A recombinase domain and a nanobody that reads its helix and strand

The most distinctive residue of this site is a lone phenylalanine, the only aromatic side chain on the surface the binder covers. The target is a site-specific recombinase from bacteria, shown here as a sequence that may be only one domain of it. The binder is a nanobody, a single antibody domain that makes contact through three loops, CDR1 to CDR3, and parts of its framework. The structures and the changes in binding described here are what a computational model predicts, not what anyone has observed.

Target sequence: MENNGLFCTASTILEDTLKEKIVEAINVAVSGKNSFLAILKKNIETVLSEDLDESTAGIDKRLEELQTELIQKANLKEEYNNIVNEIYRLRDLRQETLSRNALRQDKRDRIAEMTDFLNTQTGDITEFDDKLVRKLIEKVIVYDDRLVVEFKSGLEIEVNL

Starting nanobody sequence: QVQLQESGGGLVQAGGSLRLSCAASGTTFSILAMGWYRQAPGKERELVASIDEDGDTDYADSVKGRFTISRDNAKNTVYLQMNSLKPEDTAVYYCAVLARKRGSPFGFKYYWGQGTQVTVSS

Co-folded model of the target and the binder:
């Protein structure tokens, strides 16, 4: 319960106070049909539509060219170590690109989940719920004068202690 | 980091007026919206008024026609003109900012002021 992504960077804080403030942060995020929520959703949608995967088409084209050149060099019994090295470099770069796209998609999925919650929540929550916190919250950072709640979508909400 | 400096609260008689102001400062964020929330004792924090980058405003039903929000984008300052105040408007009023961290497409953050007390006596 109390160790669900919590980081304490300040003095000891009472568990009940922490739970109260986490509930407050969630309610700020879901507070009805307020215009901050609407503005936040609009900006999230814009960023999602602009956050496109990186293309591998240029890498794939170059790899095809190099593979053709490699065959020609081998048939002519010419040196081809530089071509082989470049093929390996581009294959590594391609894999790195695909890995970044997978991370990008994972983030988009988490933001969509948060957005779905925001769209289906019809009122403020009144009590701490472990399952909800684990679903929505990435981490909580405790300072002397405030609590910073980072949601899995990347949204950060700061509440005073 | 965004820092908020609030002013304008106080004690006023019912029917009176107050003007709240809040200046936002910081170097690493784009400010997407500014506004005011309030919290009375024993109640949840509620939106009072907000204004976005384009100047579009929104108001809680309880304050429409009495409160006016405005924004000076050059100074990153938001104002709340509160007219025809009622005892029910008594609360701590918090300046709020929705910001986006530069260089981070999904780095949205809410910032809150320290709050200023508004007390409306009958």

Residues are numbered sequentially along each chain. The phenylalanine is the target's Phe36, on a helix that also presents Ile39, Leu40, Lys42 and Asn43. Beside it runs a target strand, Gly154 to Glu158, with nonpolar Leu155 and Ile157 alternating with acidic Glu156 and Glu158. In the starting model, the binder's CDR3 lay along this strand. Its Phe108 and Tyr110 formed backbone hydrogen bonds with the target's Glu156, and Lys109 between them made salt bridges with Glu156 and Glu158. Binder residues Ala33, Ser50, Ala96, Leu98 and Tyr110 all packed against Phe36. This nanobody was the first reference.

The first mutant carried p.Asp56Asn, in CDR2. Its predicted affinity was essentially unchanged, and the reference stayed. Neither Asp56 nor Asn56 had a lasting contact with the target, so removing the charge probably had little to act on. Elsewhere, the binder's Trp112 lost its packing on the target's Glu158.

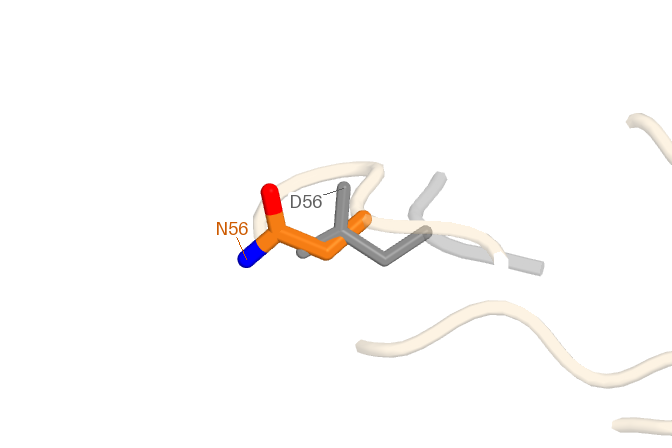
p.Asp56Asn, with the old side chain in gray and the new one in orange; no target residue, which would be blue, lies close enough to be drawn. Only one of the repeated predictions is pictured each time, with dashes for its possible hydrogen bonds; the text follows the consensus of the predictions, so the two can differ.

The next mutant combined p.Ala33Ile in CDR1, p.Asp58Asn in CDR2 and p.Arg102Pro in CDR3. Predicted affinity increased, and all three substitutions entered the reference. The binder settled in a somewhat different position. Ala33 had packed on the target's Phe36 and Ile39, whereas Ile33 packed on Ser35 and Ile39. Asp58 had packed on Ser35, while Asn58 made only slight contact with Asn34 and Ser35. Residue 102 had no steady contact in either form. Phe108 gained packing on Ile39, while Leu32 lost Asn43, and Ser50 and Ala96 lost Phe36. The larger nonpolar side chain at 33 may have helped beside Ile39, but the three changes cannot be separated.

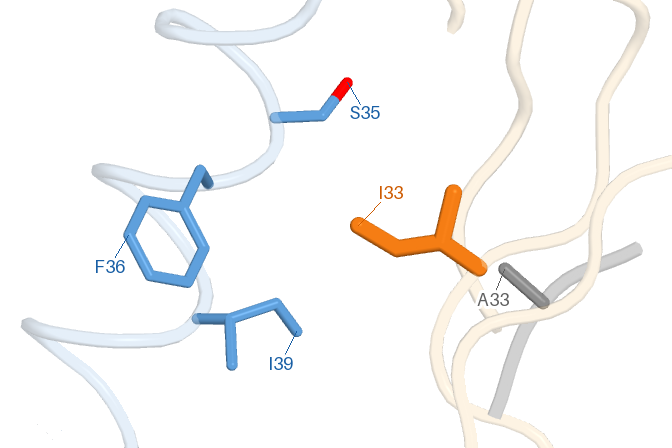
p.Ala33Ile beside the target's Ser35, Phe36 and Ile39.

p.Pro105Leu followed, in CDR3. It was predicted to bind about as well as the reference, which was kept. Pro105 had touched the target's Val47 lightly, and Leu105 touched Val47 and Asn43 just as lightly. The binder's Tyr37 gained a hydrogen bond to Ser31. With so little contact at 105 itself, a neutral result is unsurprising.

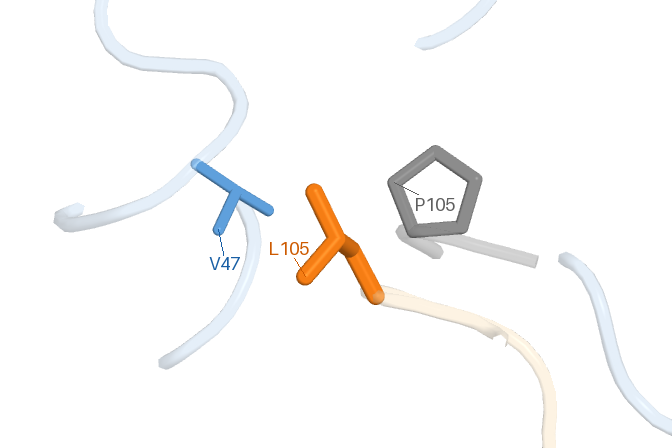
p.Pro105Leu near the target's Val47.

The same p.Pro105Leu then appeared with p.Thr28Ile in CDR1 and p.Glu53Asp in CDR2. This mutant was expected to bind better, and its three substitutions joined the reference. Residue 28 made no steady contact before or after. Glu53 had made none either, but Asp53 formed a salt bridge with the target's Lys42. Leu105 still only grazed Val47. In the framework, the side chain of Tyr37 gained a hydrogen bond to the backbone of Val28, and the backbone of Leu47 gained one to Ser31. Opposite charges at 53 and Lys42 offer a possible reason. Leu105 had been neutral alone, so it does not account for the gain by itself, but the other two were not tested apart here.

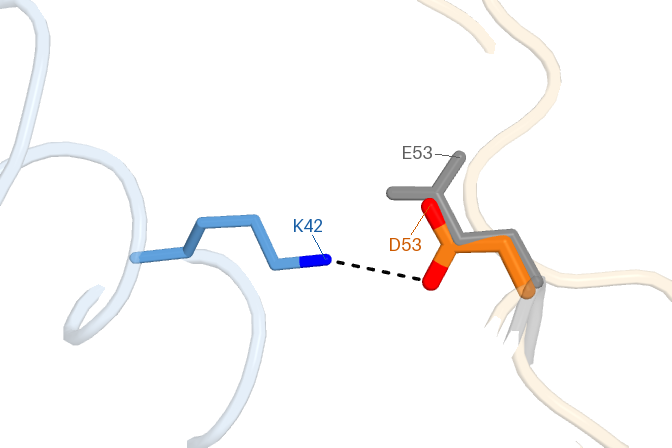
p.Glu53Asp beside the target's Lys42.

p.Phe108Tyr altered the CDR3 residue lodged between the target's helix and strand. Predicted affinity decreased, and the reference was retained. Phe108 had packed on Phe36, Ile39, Gly154 and Leu155. Tyr108 lost Phe36 but gained packing on Asn43 and a hydrogen bond to it, and the backbone bonds with Gly154 and Glu156 survived. Leu47 lost its bond to Ser31 and its packing on Gly32, and Asn58 lost a hydrogen bond to Ser35. The added hydroxyl was probably a poor match for largely nonpolar surroundings.

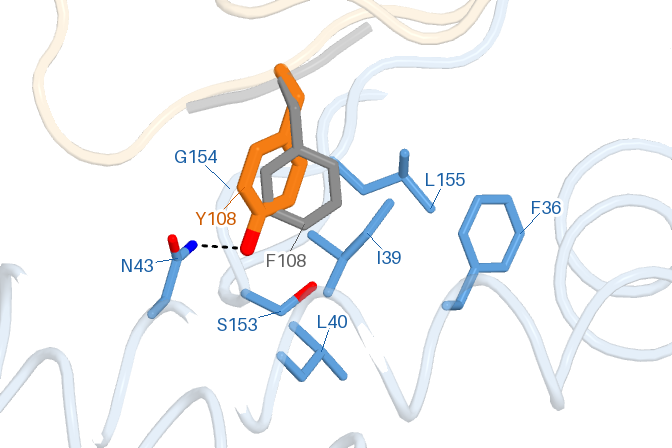
p.Phe108Tyr among the target's Phe36, Ile39, Leu40, Asn43, Ser153, Gly154 and Leu155.

In CDR2, p.Ser50Gly was tried alone. Its predicted effect was a large loss of affinity, so the reference did not change. Ser50 had made a hydrogen bond to the target's Ser35; glycine, with no side chain, kept no steady contact. Tyr37 also lost its hydrogen bond and packing at Val28, and Leu47 its backbone bond to Ser31, while Leu105 gained packing on Val47. Loss of the small polar group is the likeliest cause.

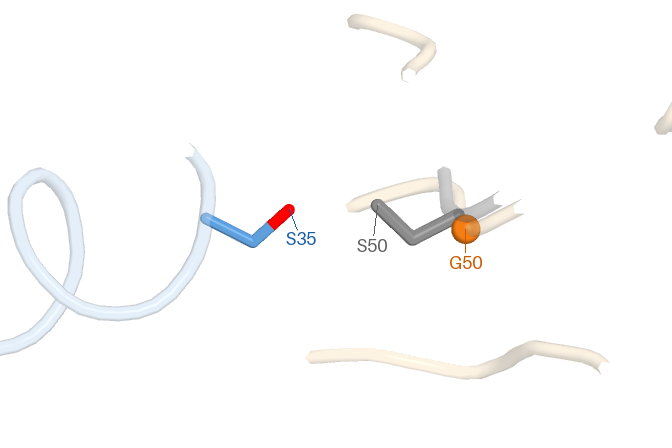
p.Ser50Gly beside the target's Ser35.

Another mutant joined p.Asp53Trp and p.Asn58Ser in CDR2 to p.Lys109Ser in CDR3. It was expected to hurt binding badly, and the reference stood. In the reference, Asp53 paired with Lys42, Asn58 bonded to Ser35, and Lys109 packed on and formed salt bridges with Glu156 and Glu158. The model could not place the mutant reliably, so its new contacts cannot be read. Serine has no positive charge to offer the two glutamates, which may have contributed, though the blame cannot be divided.

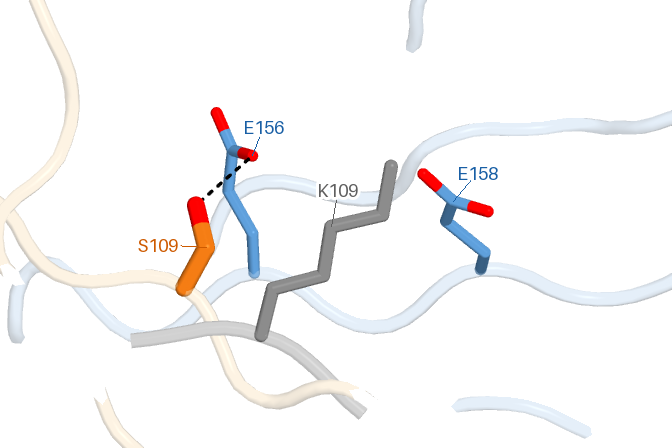
p.Lys109Ser beside the target's Glu156 and Glu158.

Three larger side chains came next: p.Leu32Trp in CDR1, p.Ser50Tyr in CDR2 and p.Leu105Trp in CDR3. Predicted affinity fell sharply, and the reference was unchanged. Trp32 kept Ile39 and added Asn43. Tyr50 packed on Ser35 and bonded to its backbone, where Ser50 had bonded to Ser35 without packing. Trp105 packed on Val47 and Lys107. Leu98 and Tyr110 gained Phe36, and Lys101 gained a salt bridge with Glu150. Against this, Tyr37 lost its bond to the backbone of Val28, and Leu47 lost its contacts with Ser31 and Gly32. The contacts, many of them new, do not explain so large a drop; the added bulk may have carried a cost they do not show.

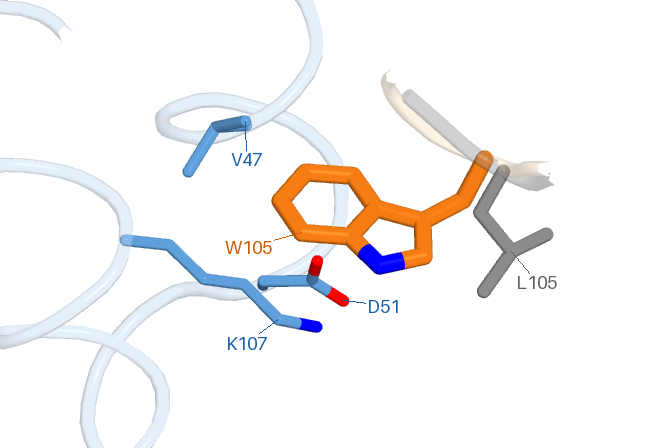
p.Leu105Trp near the target's Val47, Asp51 and Lys107.

p.Gly107Leu, p.Phe108Glu and p.Lys109Asn changed three neighbours in CDR3. The mutant was predicted to bind far more weakly, leaving the reference in place. Gly107 had lightly touched Gly154, Phe108 had packed between helix and strand, and Lys109 had held Glu156 and Glu158. No dependable placement was obtained for the mutant. An acidic side chain at 108 suits neither nonpolar neighbours nor a strand bearing glutamates, but the three effects remain mixed.

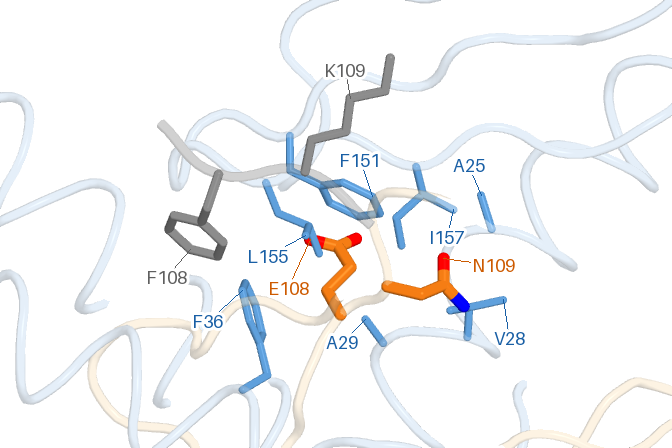
p.Phe108Glu and p.Lys109Asn, laid onto the earlier design's pose, with the target's Ala25, Val28, Ala29, Phe36, Phe151, Leu155 and Ile157.

p.Arg100Asn, p.Lys101His and p.Phe108Val were also made together in CDR3. A large decrease in affinity was predicted, and the reference held. Arg100 had bonded to the target's Asn43, Lys101 had formed a salt bridge with Glu156, and Phe108 had filled its nonpolar site. Again the mutant's position was too uncertain to read contacts. Valine is smaller than phenylalanine and not aromatic, so it probably filled that site less well, though the other changes may have mattered too.

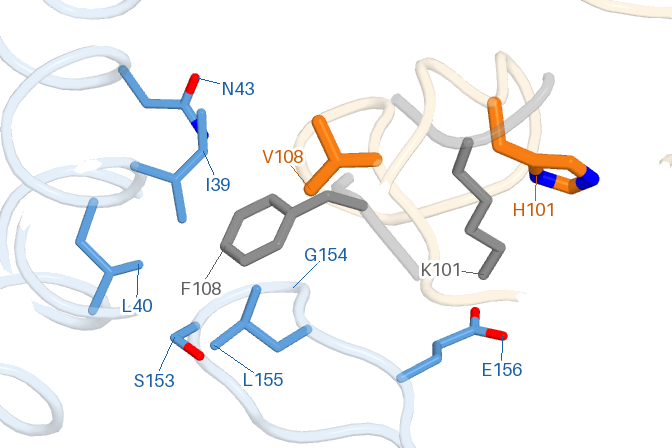
p.Phe108Val and p.Lys101His with the target's Ile39, Leu40, Asn43, Ser153, Gly154, Leu155 and Glu156.

The next CDR3 mutant held p.Arg100Leu, p.Gly107Val and p.Lys109Asn. It too was expected to bind much less well, and the reference remained. The reference contacts at stake were Arg100 with Asn43, Gly107's light touch on Gly154, and Lys109's salt bridges with Glu156 and Glu158. The model gave no trustworthy arrangement for the replacements. Loss of positive charge facing the glutamates is one plausible factor among three changes.

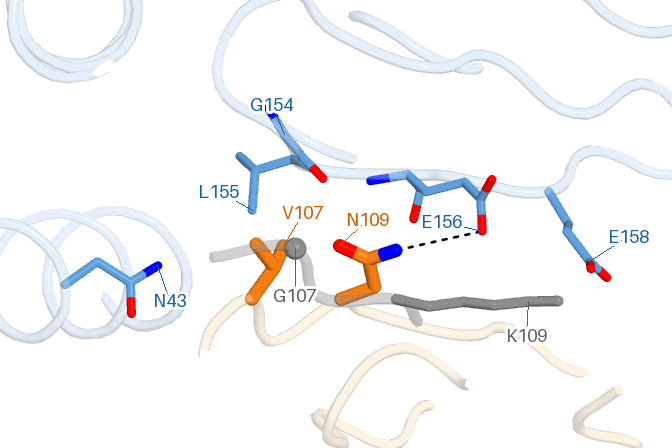
p.Lys109Asn and p.Gly107Val with the target's Asn43, Gly154, Leu155, Glu156 and Glu158.

p.Tyr110Leu changed a single CDR3 residue paired with the target strand. Predicted affinity increased greatly, and Leu110 entered the reference. Tyr110 had packed on Val28, Leu155 and Ile157; Leu110 packed only on Ile157, while its backbone bonds with Glu156 persisted. Leu98 gained packing on Phe36, and Phe108 lost it. Contacts alone do not explain the gain, since Leu110 made fewer. Removing a polar hydroxyl from a nonpolar patch may have helped.

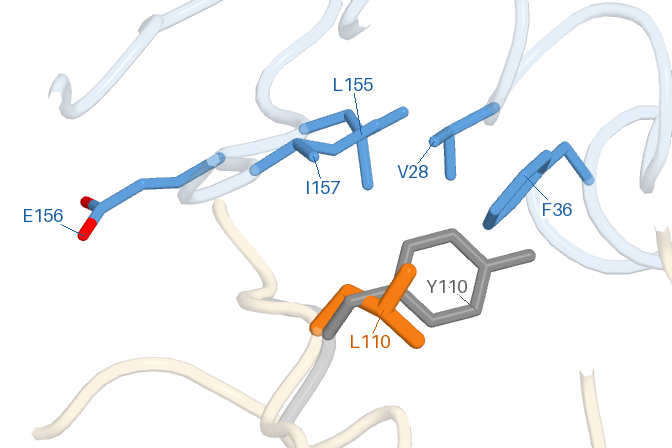
p.Tyr110Leu with the target's Val28, Phe36, Leu155, Glu156 and Ile157.

p.Asp54Asn in CDR2 was combined with p.Leu98Ile and p.Lys109Ile in CDR3. The prediction showed no real change, and the reference was kept. Asp54's slight contact with Lys42 disappeared. Ile98 kept Phe36 and added Ile39. Ile109 lost both salt bridges but still packed on Glu156, while Phe108 and Leu110 gained Phe36. That extra nonpolar packing may have offset the lost charge pairing.

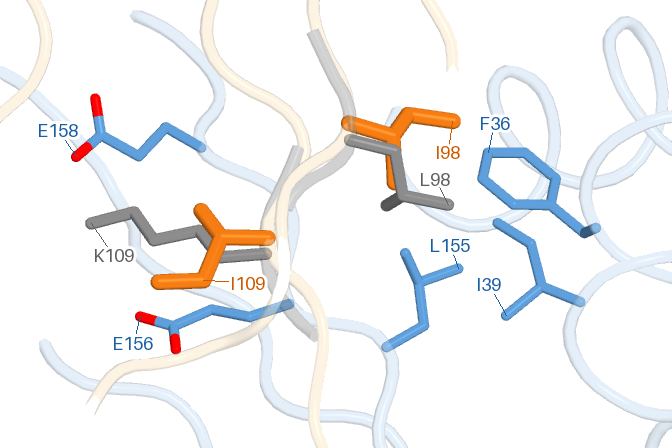
p.Leu98Ile and p.Lys109Ile with the target's Phe36, Ile39, Leu155, Glu156 and Glu158.

p.Arg100Asp reversed a charge in CDR3. Affinity was predicted to stay level, so the reference was not replaced. Arg100's hydrogen bond to the target's Asn43 vanished, and Asp100 made no steady contact. Phe106 lost its backbone bond to Asn43 and its packing on Ile111 and Ser153. The bond from Arg100 apparently contributed little, since Asn43 carries no charge to pair with.

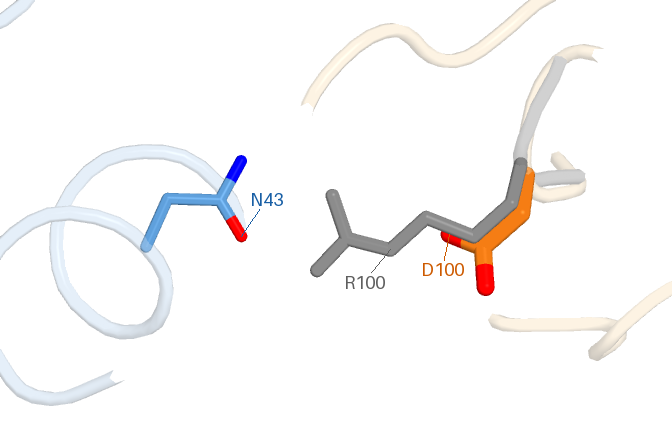
p.Arg100Asp near the target's Asn43.

p.Asp54His in CDR2 was joined by p.Phe108Leu and p.Leu110Tyr in CDR3. This combination was expected to hurt binding severely, and the reference was retained. The pose moved. Leu108 kept Ile39 and the backbone bonds but lost packing on Leu40, Gly154 and Leu155. Tyr110 packed on Val28 and Ile157. His54 had no steady contact, Asp53 lost Lys42, and Leu47 lost Ser31 and Gly32. Poorer filling at 108 and the returned hydroxyl at 110 could both have contributed.

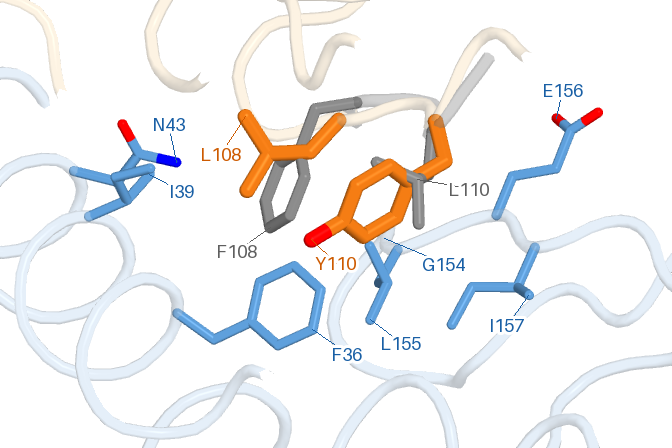
p.Phe108Leu and p.Leu110Tyr with the target's Phe36, Ile39, Asn43, Gly154, Leu155, Glu156 and Ile157.

p.Asp53Val tested the CDR2 salt bridge on its own. Predicted affinity barely moved, and the reference stayed as it was. Asp53's pairing with the target's Lys42 was lost, and Val53 made no steady contact instead. The charge pair therefore seems to be worth little by itself in the model.

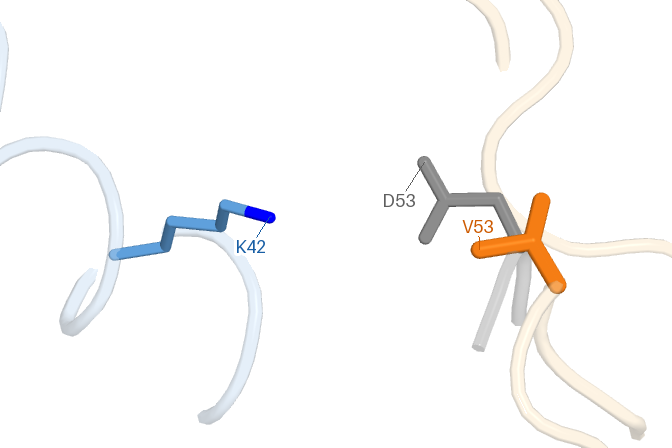
p.Asp53Val near the target's Lys42.

p.Asn58Ser was likewise examined alone in CDR2. It was predicted to be on a par with the reference, which was not replaced. Asn58's hydrogen bond to the target's Ser35 gave way to a faint touch on Asn34, while Lys101 gained packing on Glu156. Both side chains are small and polar, which may be all this position requires.

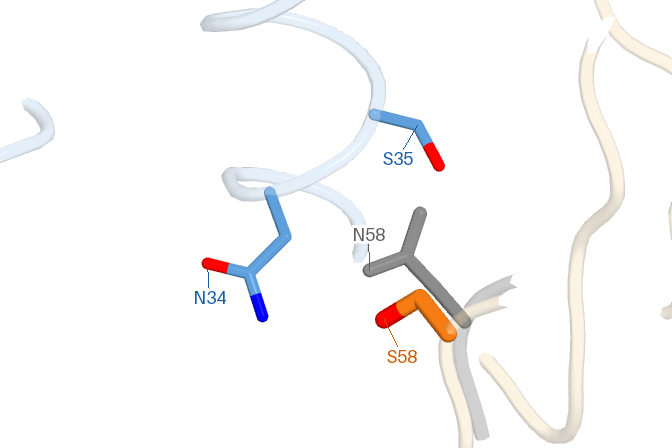
p.Asn58Ser beside the target's Asn34 and Ser35.

The overall best was thus the reference established by p.Tyr110Leu, which also carried p.Thr28Ile, p.Ala33Ile, p.Glu53Asp, p.Asp58Asn, p.Arg102Pro and p.Pro105Leu. Its predicted affinity was far higher than that of the starting nanobody.

Final nanobody sequence: QVQLQESGGGLVQAGGSLRLSCAASGTIFSILIMGWYRQAPGKERELVASIDDDGDTNYADSVKGRFTISRDNAKNTVYLQMNSLKPEDTAVYYCAVLARKPGSLFGFKLYWGQGTQVTVSS

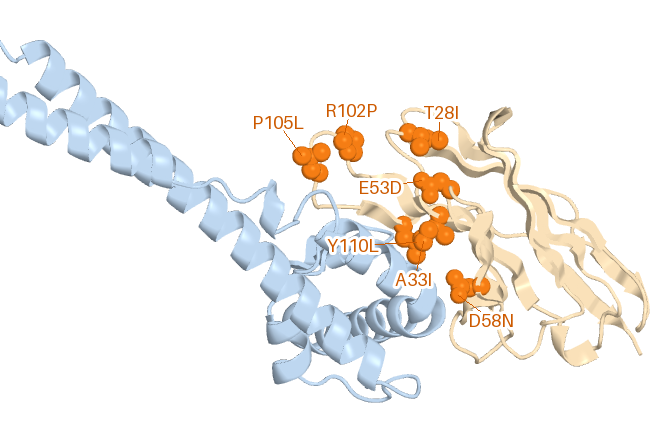
The whole final complex, with the target in pale blue, the binder in pale orange, and the side chains that differ from the start as orange spheres.

For this target, the predictions favor a nonpolar CDR3 core laid between helix and strand, with backbone bonds to Gly154 and Glu156. Position 108 favors phenylalanine: tyrosine alone was worse, and glutamate, valine and leucine each appeared in much weaker combinations. Position 110 favors leucine over tyrosine. Position 50 favors serine, small and able to bond to Ser35; glycine alone was much worse, and tyrosine occurred in a combination that failed. Isoleucine at 33 is favored only as part of a group. Lysine at 109 suits Glu156 and Glu158, and serine or asparagine there accompanied large losses, yet isoleucine was tolerated in one combination, so the charge may not be essential. Glycine at 107 is a cautious choice, since leucine and valine were tried only in failing groups. Positions 53, 58 and 100 look more forgiving, as single substitutions there changed little. What the predictions advise against is a polar or acidic group at 108, a hydroxyl at 110, and the loss of the serine side chain at 50.